# Side-chain changes in a minibinder against an Elizabethkingia DUF4296 protein

The target is a DUF4296 domain-containing protein from Elizabethkingia: MKYPIIITCFASLLTFGQTAKAKKAESLIRLEESETNFKKDLSASISKLKMANNTNVSPLYYQSLESELSYQSMLKNLIPVYEKYLTNEELDARIKNHKSKVQKPVKANHTFDTERQKAVIQWQNQAKEAADKAIAK

The starting design is a 74-residue minibinder: SEKKRLYLLIFYVLYQFVNKLFRLPGMEKVDEAAEAIANGDFDKAEEIKEEADEDEKELIEFLIEYAKEFLASA

This is the structural model for those sequences.
Amino acid sequence: MKYPIIITCFASLLTFGQTAKAKKAESLIRLEESETNFKKDLSASISKLKMANNTNVSPLYYQSLESELSYQSMLKNLIPVYEKYLTNEELDARIKNHKSKVQKPVKANHTFDTERQKAVIQWQNQAKEAADKAIAK
Amino acid sequence: SEKKRLYLLIFYVLYQFVNKLFRLPGMEKVDEAAEAIANGDFDKAEEIKEEADEDEKELIEFLIEYAKEFLASA
Repeated sequence: MKYPIIITCFASLLTFGQTAKAKKAESLIRLEESETNFKKDLSASISKLKMANNTNVSPLYYQSLESELSYQSMLKNLIPVYEKYLTNEELDARIKNHKSKVQKPVKANHTFDTERQKAVIQWQNQAKEAADKAIAK
Repeated sequence: SEKKRLYLLIFYVLYQFVNKLFRLPGMEKVDEAAEAIANGDFDKAEEIKEEADEDEKELIEFLIEYAKEFLASA
């Protein structure tokens, strides 16, 4: 029997269905960008849009967009990219580098860098599409 | 149009947000292309793409396609 069911079920969506490599990928992403910093930076970006807003876009659109750009949705979109395009050795090296007192430049992996950027753009497009649907134009 | 300009602003702010999260060193031409797109200057973005090295060129091409899709929903 799994302990405690509510918390374990949520964590199990990310952890229970993951390989060991996927767990390393998640650990690395969380080191690169904490959930706290992510939420702060997202909120700041949405505030910029609201302050630049004209009357053409519903305030509910920005609320929906912020909701759809959740940290968990980011993880869901990025973990597969880290799994596919970084080796276990590259993951281990990047994790070790983030934990060290002196962070050194990471050995470049151009394919991974490109595919990660594509994935974050796709994630944003998915969030926009979901926000558009949520507020019916 | 004003709606089109607003959507390009949304595109650009989201691009900057992502770039803050997962900053890539040496991607200055990708940044320049994103700014050109935000100003509605897709011809400039194509020029920047052609000047970029292979790594940046691929990203700029993808960014242009994404921005056009972003606008198509407007």

The site is largely helical. It combines nonpolar target residues, including Phe38, Leu49, Met74, Leu78, Val120 and Ile121, with polar ones such as His110, Gln124 and Lys128. The binder meets it with its first and fourth helices and the loop following the first. All structures and outcomes described here are a model's predictions, unverified by experiment. Each round alters the template, meaning the best design so far, and is judged against it.

## Glutamine in place of Leu14

Binder Leu14, in the first helix, rests against target Gln124 and hydrogen-bonds to it through the backbone. Modeling suggests that, with glutamine here, the binder loses affinity, so leucine stays. Both interactions persist, leaving the loss without an evident structural cause.

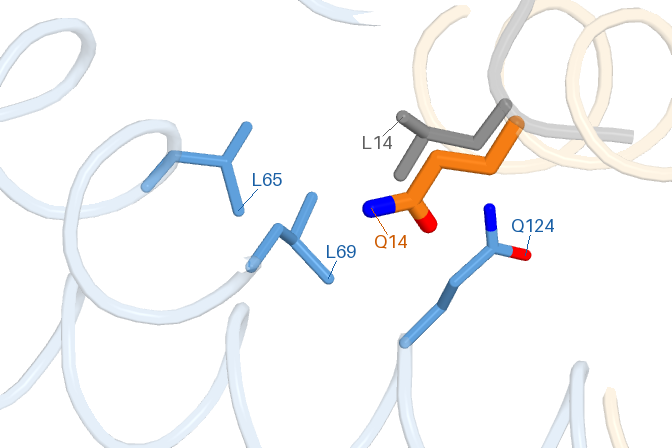
Glutamine (orange) in place of binder Leu14 (gray), with target Leu65, Leu69 and Gln124 (blue). These views use one predicted model apiece and draw its polar contacts as dashes; the description keeps to bonds found in a majority of the models.

## Tyrosine in place of Leu14 and glutamine in place of Asp55

This round changes binder Leu14, beside target Gln124, together with Asp55 of the binder's fourth helix, which hydrogen-bonds to target His110. The predicted effect is to boost binding, and both changes enter the template. Tyr14 adds contact with target Leu69 and a hydrogen bond to the backbone of target Leu65, while Gln55 bonds to target His110 and Thr114. Either longer side chain could account for the gain.

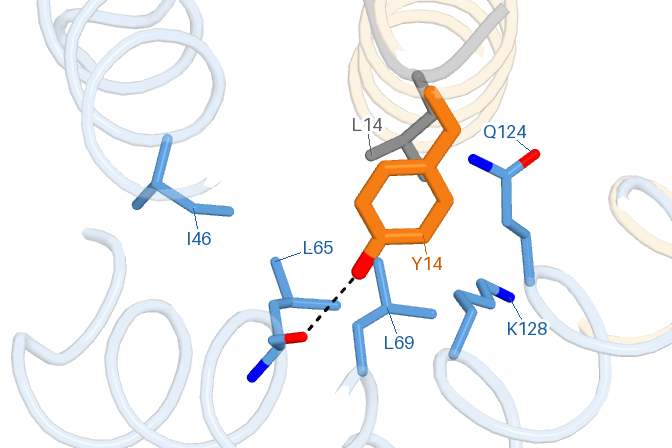
Tyrosine in place of binder Leu14, with target Leu65, Leu69 and Gln124.

## Phenylalanine in place of Ile10 and tryptophan in place of Phe70

Binder Ile10, in the first helix, lies against target Leu49, Tyr61 and Leu65; binder Phe70, in the fourth, meets target Asn125 and Lys128. The computed outcome is a large loss of binding, and neither change is kept. Phe10 trades target Leu65 for Tyr62, and Trp70 hydrogen-bonds to target Asn125. Binder Tyr7 and Leu9 lose contacts, so added bulk may displace the first helix.

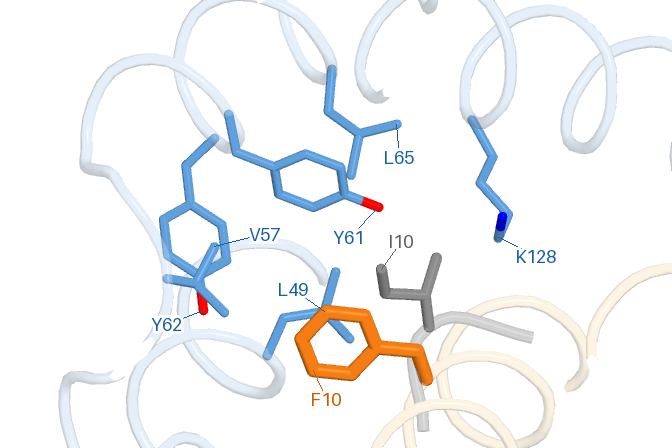
Phenylalanine in place of binder Ile10, with target Leu49, Tyr61, Tyr62 and Leu65.

## Methionine in place of Ile10

Binder Ile10 now changes alone within the same nonpolar patch. Methionine is expected to leave the binder holding the target less tightly, so isoleucine remains. Met10 keeps target Leu49 and Tyr61 but misses Leu65, and binder Tyr7 and Leu9 again lose contacts. Isoleucine's compact, branched shape seems to seat this helix better.

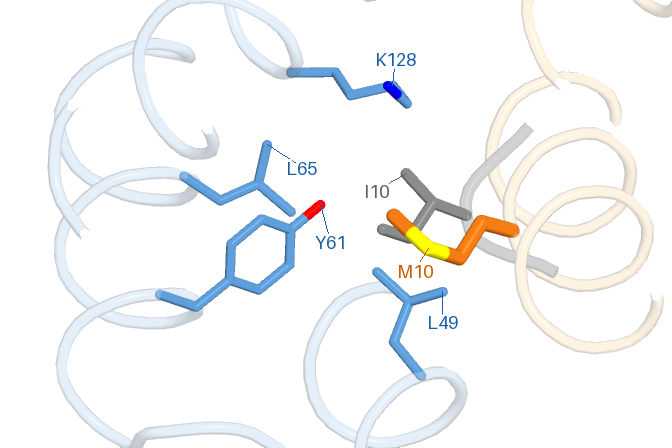
Methionine in place of binder Ile10, with target Leu49, Tyr61 and Leu65.

## Glutamine in place of Lys20

Binder Lys20, in the first helix, sits near another positive charge, target Lys48. The glutamine variant is predicted to bind about as strongly as the template, which stands. Gln20 only grazes target Asp41 and Ser45, and the repulsion it removes is presumably weak.

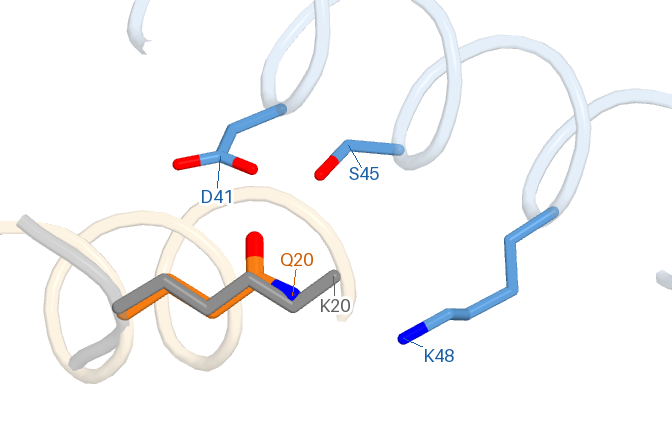
Glutamine in place of binder Lys20, with target Asp41, Ser45 and Lys48.

## Isoleucine in place of Tyr7 and methionine in place of Leu59

Binder Tyr7, in the first helix, touches target Lys128 and hydrogen-bonds to target Asp132; binder Leu59, in the fourth, touches target Thr114. In the model, this variant associates far less readily than the template and is set aside. Met59 adds target Gln117, but Ile7 makes no lasting contact. Losing tyrosine's reach and hydroxyl is a plausible cause, though the two effects cannot be separated.

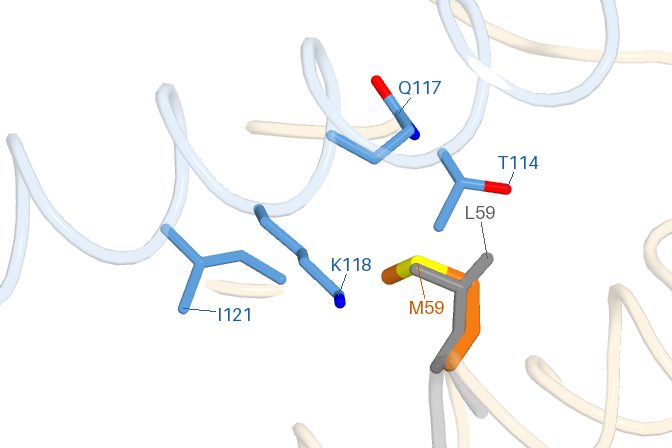
Methionine in place of binder Leu59, with target Thr114 and Gln117.

## Glutamine in place of Phe70

The ring of binder Phe70 lies against target Asn125 and Lys128. Modeling suggests that with glutamine the binder gains affinity, and the change is carried forward. Gln70 hydrogen-bonds to target Lys128 and Glu129. An amide, able both to donate and to accept hydrogen bonds, probably suits this charged surface better than a phenyl ring.

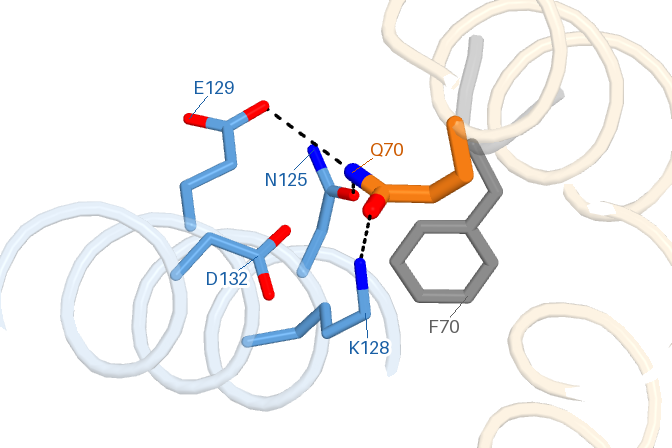
Glutamine in place of binder Phe70, with target Asn125, Lys128 and Glu129.

## Asparagine in place of Phe22 and isoleucine in place of Glu58

Phe22, in the binder's loop, nestles among target Met74, Leu78, Arg116 and Val120. Binder Glu58, in the fourth helix, forms a salt bridge with target Lys118, close to target Glu115. Together the changes sharply reduce predicted binding and are dropped. The model cannot place this binder reliably, so the loss of nonpolar packing and of the salt bridge are only possible explanations.

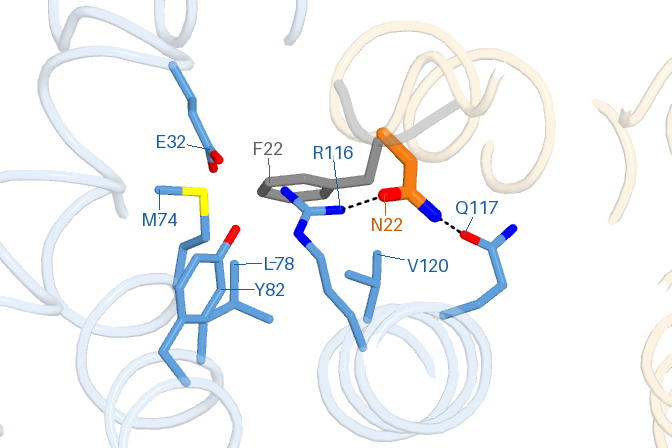
Asparagine in place of binder Phe22, with target Met74, Leu78, Arg116 and Val120.

## Leucine in place of Gln55 and glycine in place of Gln70

Binder Gln55 hydrogen-bonds to target Thr114, and binder Gln70 to target Lys128 and Glu129. The predicted outcome is a large loss of binding, so both glutamines stay. Leu55 merely brushes target His110 and Thr114, and Gly70 has no stable partner. The missing hydrogen bonds probably matter, and glycine may also loosen the helix.

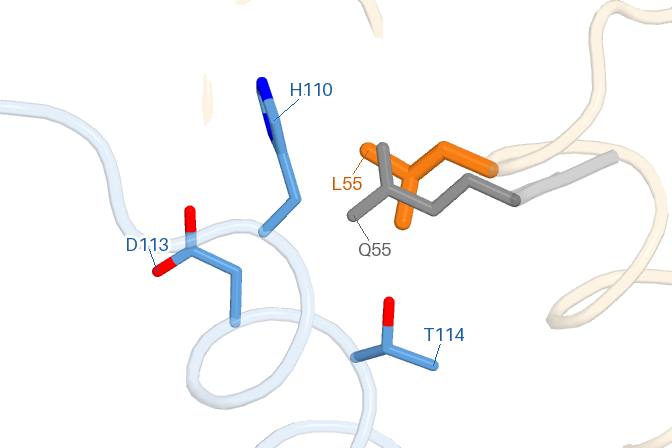
Leucine in place of binder Gln55, with target His110 and Thr114.

## Methionine in place of Phe22 and threonine in place of Leu59

Binder Phe22 occupies the pocket around target Leu78, while binder Leu59 now touches target Gln117. These changes are expected to leave the binder much less tightly bound, and neither is adopted. No dependable arrangement of the complex emerges. Methionine may fill the pocket less well than a ring, or threonine may weaken the fourth helix.

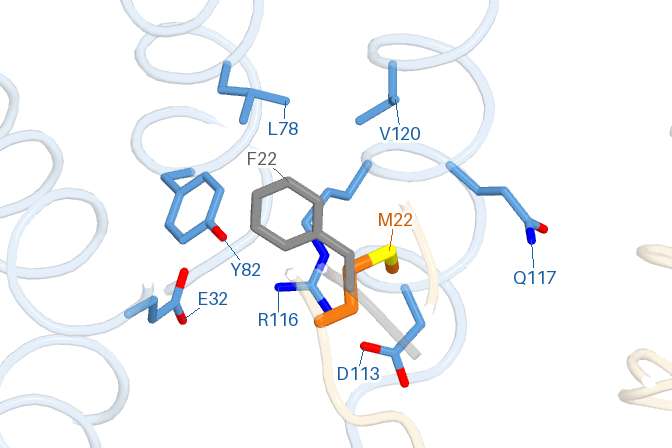
Methionine in place of binder Phe22, with target Leu78, Tyr82, Arg116 and Val120.

## Isoleucine in place of Tyr14 and glutamate in place of Phe17

Binder Tyr14 contacts target Leu65, Leu69, Gln124 and Lys128. One turn along, binder Phe17 meets target Phe38, Asp41, Leu42, Ser45 and Leu69. This variant is computed to bind far more weakly than the template and is discarded. Ile14 touches target Leu49 and Leu65, while Glu17 keeps target Ser45 and pairs with target Lys48. The new salt bridge apparently cannot repay the packing lost across both positions.

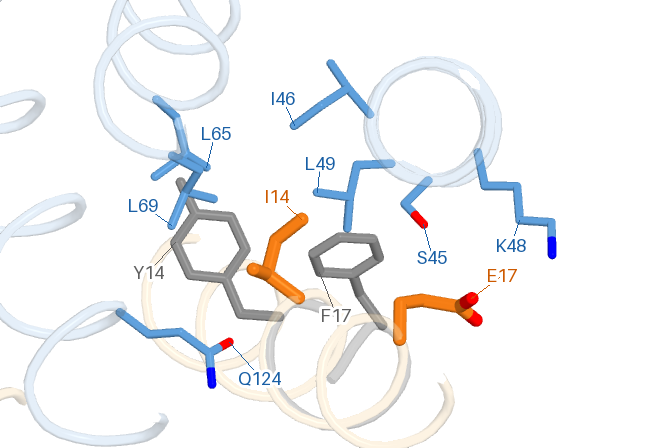
Isoleucine in place of binder Tyr14 and glutamate in place of binder Phe17, with target Ser45, Lys48, Leu49 and Leu65.

## Alanine in place of Leu9

Binder Leu9, in the first helix, covers target Leu49, Ala52 and Asn53. The alanine variant is predicted to associate much less readily, so leucine is retained. Ala9 scarcely reaches target Leu49, and binder Ile10, Tyr14 and Phe17 lose interactions with target Leu65 or Leu69. A sizeable side chain here may help position the whole helix.

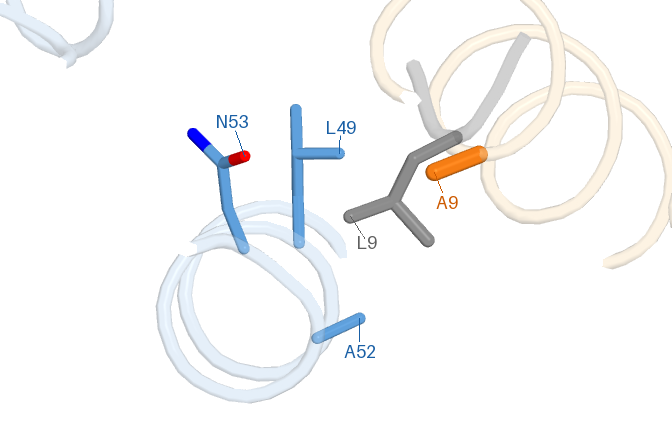
Alanine in place of binder Leu9, with target Leu49, Ala52 and Asn53.

## Arginine in place of Phe22

Binder Phe22, amid target Met74, Leu78, Arg116 and Val120, now changes alone. Modeling suggests that the binder loses a great deal of affinity, and the template stands. The bound arrangement is uncertain, but a positive charge would likely be unwelcome in a mostly nonpolar pocket beside target Arg116.

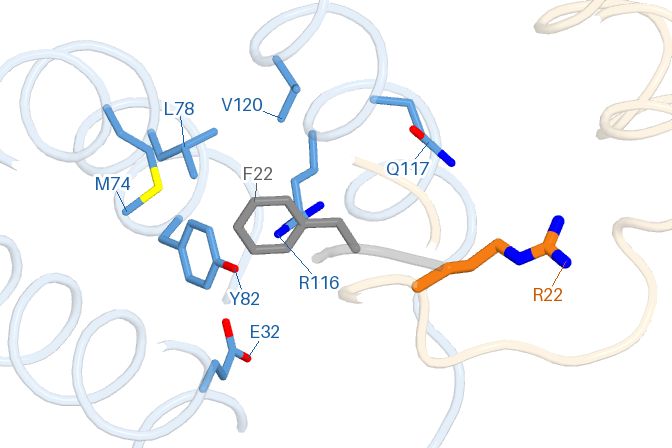
Arginine in place of binder Phe22, with target Met74, Leu78, Arg116 and Val120.

## Leucine in place of Tyr14

Binder Tyr14 spans the site from target Leu65 and Leu69 to Gln124 and Lys128. Restoring the starting leucine reduces predicted binding, so tyrosine stays. Leu14 retains only target Gln124. This isolates a benefit of tyrosine, probably its ability to engage further partners.

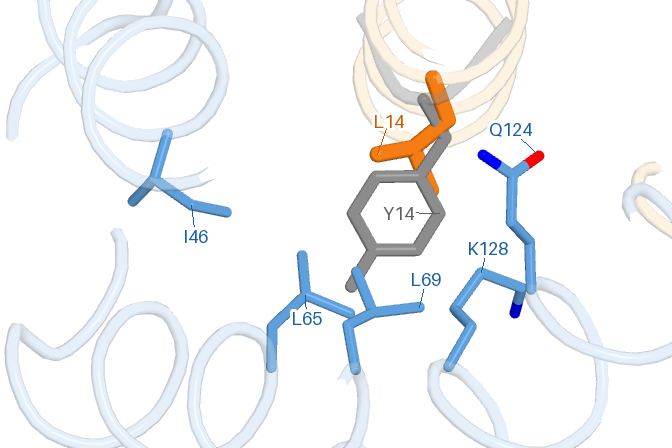
Leucine in place of binder Tyr14, with target Leu65, Leu69, Gln124 and Lys128.

## Serine in place of Val18

Binder Val18, in the first helix, leans on target Val120 and Trp123. The computed outcome is a gain in binding, and serine joins the template. Ser18 hydrogen-bonds to target Gln124, which binder Tyr66 now touches too. A small hydroxyl-bearing side chain seems to suit that amide, even though binder Tyr7 and Gln70 give up bonds to target Asp132 and Glu129, respectively.

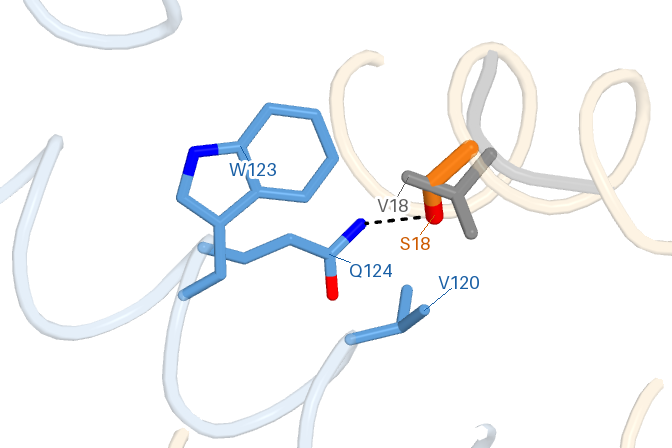
Serine in place of binder Val18, with target Val120, Trp123 and Gln124.

## Lysine in place of Leu24

Leu24, in the binder's loop, touches target Asp113 and Gln117. Lysine is expected to leave binding about as tight as before and is not adopted. Lys24 forms a salt bridge with target Asp113, but binder Ser18 switches from target Gln124 to Gln117, and binder Phe22 loses target Met74. These effects may cancel.

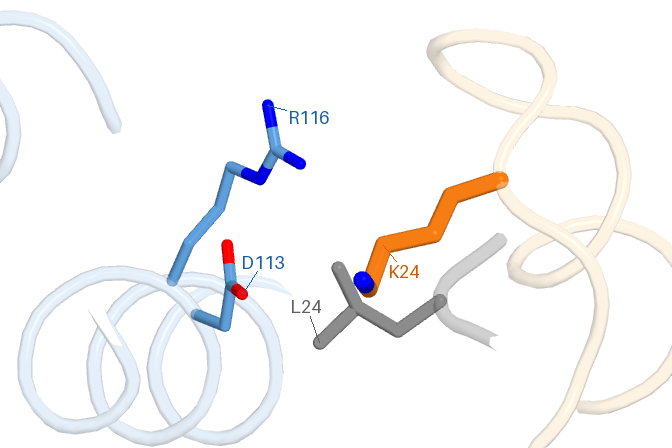
Lysine in place of binder Leu24, with target Asp113 and Arg116 and the old binder laid onto the new pose.

## Glutamate in place of Tyr14

Binder Tyr14 hydrogen-bonds to the backbone of target Leu65 and also contacts target Leu69, Gln124 and Lys128. The glutamate variant is predicted to bind more strongly and becomes the template. Glu14 gives up both leucines, keeps target Gln124 and forms a salt bridge with target Lys128. Charge is the likely advantage, since similarly shaped but neutral glutamine fares worse than leucine, albeit in an earlier template.

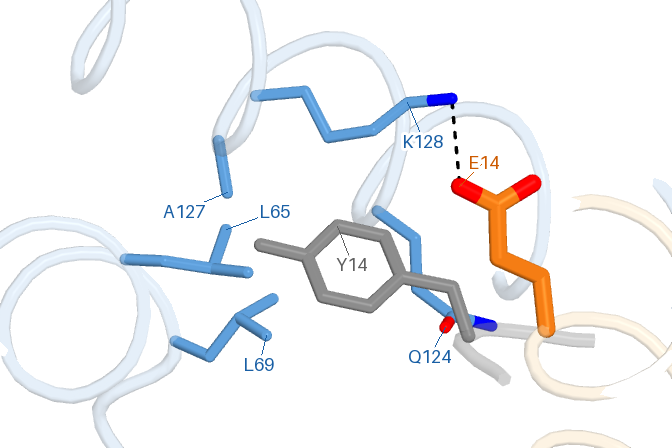
Glutamate in place of binder Tyr14, with target Leu65, Leu69, Gln124 and Lys128.

## Phenylalanine in place of Leu9

In this template, binder Leu9 only skims target Ala52. The phenylalanine variant associates about as readily in the model, so leucine remains. Phe9 sits more fully against target Ala52, but bulk beyond that of leucine appears to add little.

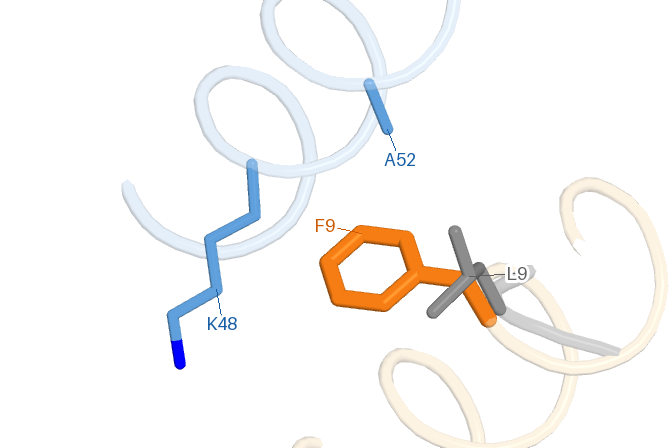
Phenylalanine in place of binder Leu9, with target Lys48 and Ala52.

## Arginine in place of Gln55

Binder Gln55 now rests against target His110 and hydrogen-bonds to it. Modeling suggests that with arginine the binder roughly retains its affinity, and glutamine is kept. Arg55 makes the same contacts, so either long polar side chain seems adequate.

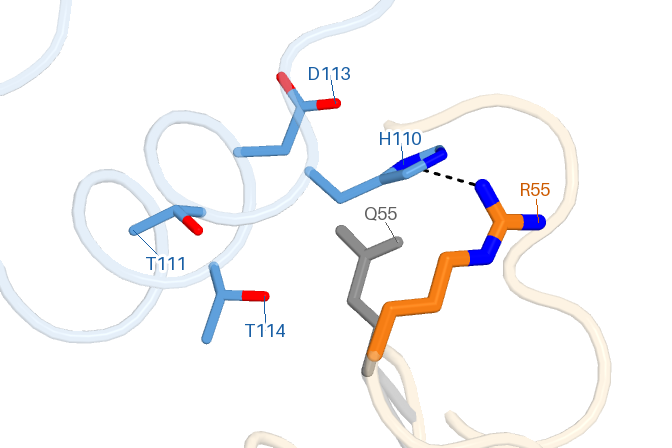
Arginine in place of binder Gln55, with target His110, Asp113 and Thr114.

## The resulting design and what the target favors

The best design overall is: SEKKRLYLLIFYVEYQFSNKLFRLPGMEKVDEAAEAIANGDFDKAEEIKEEADEQEKELIEFLIEYAKEQLASA

It carries glutamate in place of Leu14, serine in place of Val18, and glutamine in place of both Asp55 and Phe70. It is predicted to bind far better than the starting design, with a confidently modeled interface.

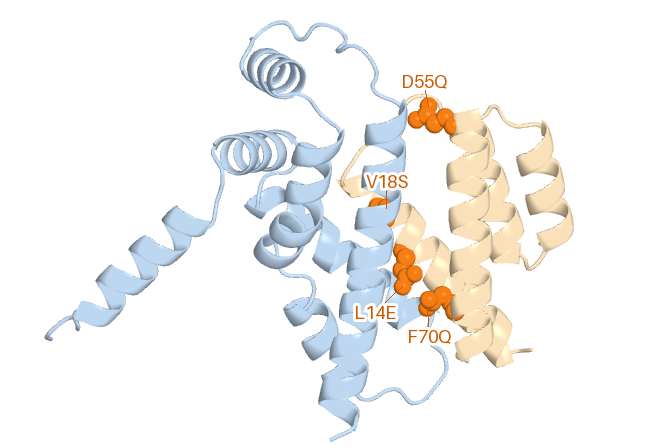
The final complex, with the target pale blue, the binder pale orange and side chains that differ from the start as orange spheres.

The predictions favor a nonpolar core: binder Ile10 against target Leu49, binder Phe17 against target Leu42 and Trp123, and binder Phe22 among target Met74, Leu78 and Val120. Binder position 9 accepts leucine or phenylalanine. Binder Leu21 covers target Phe38, and binder Phe62 and Tyr66 cover target Ile121, although no round tests them.

Around this core, the predictions favor matched polar groups on the binder: glutamate at 14 for target Lys128, serine at 18 for target Gln124, and glutamine at 70 for target Asn125 and Lys128. Glutamine or arginine at 55 serves target His110, while the changes tried at 20 and 24 make little difference.

They disfavor replacing binder Phe22, shrinking Leu9 to alanine, exchanging Ile10 for methionine, or putting glutamine at 14. On the less direct evidence of paired changes, they also caution against a ring at 10, a charge at 17, removing Tyr7, and stripping the hydrogen-bonding groups from 55 and 70.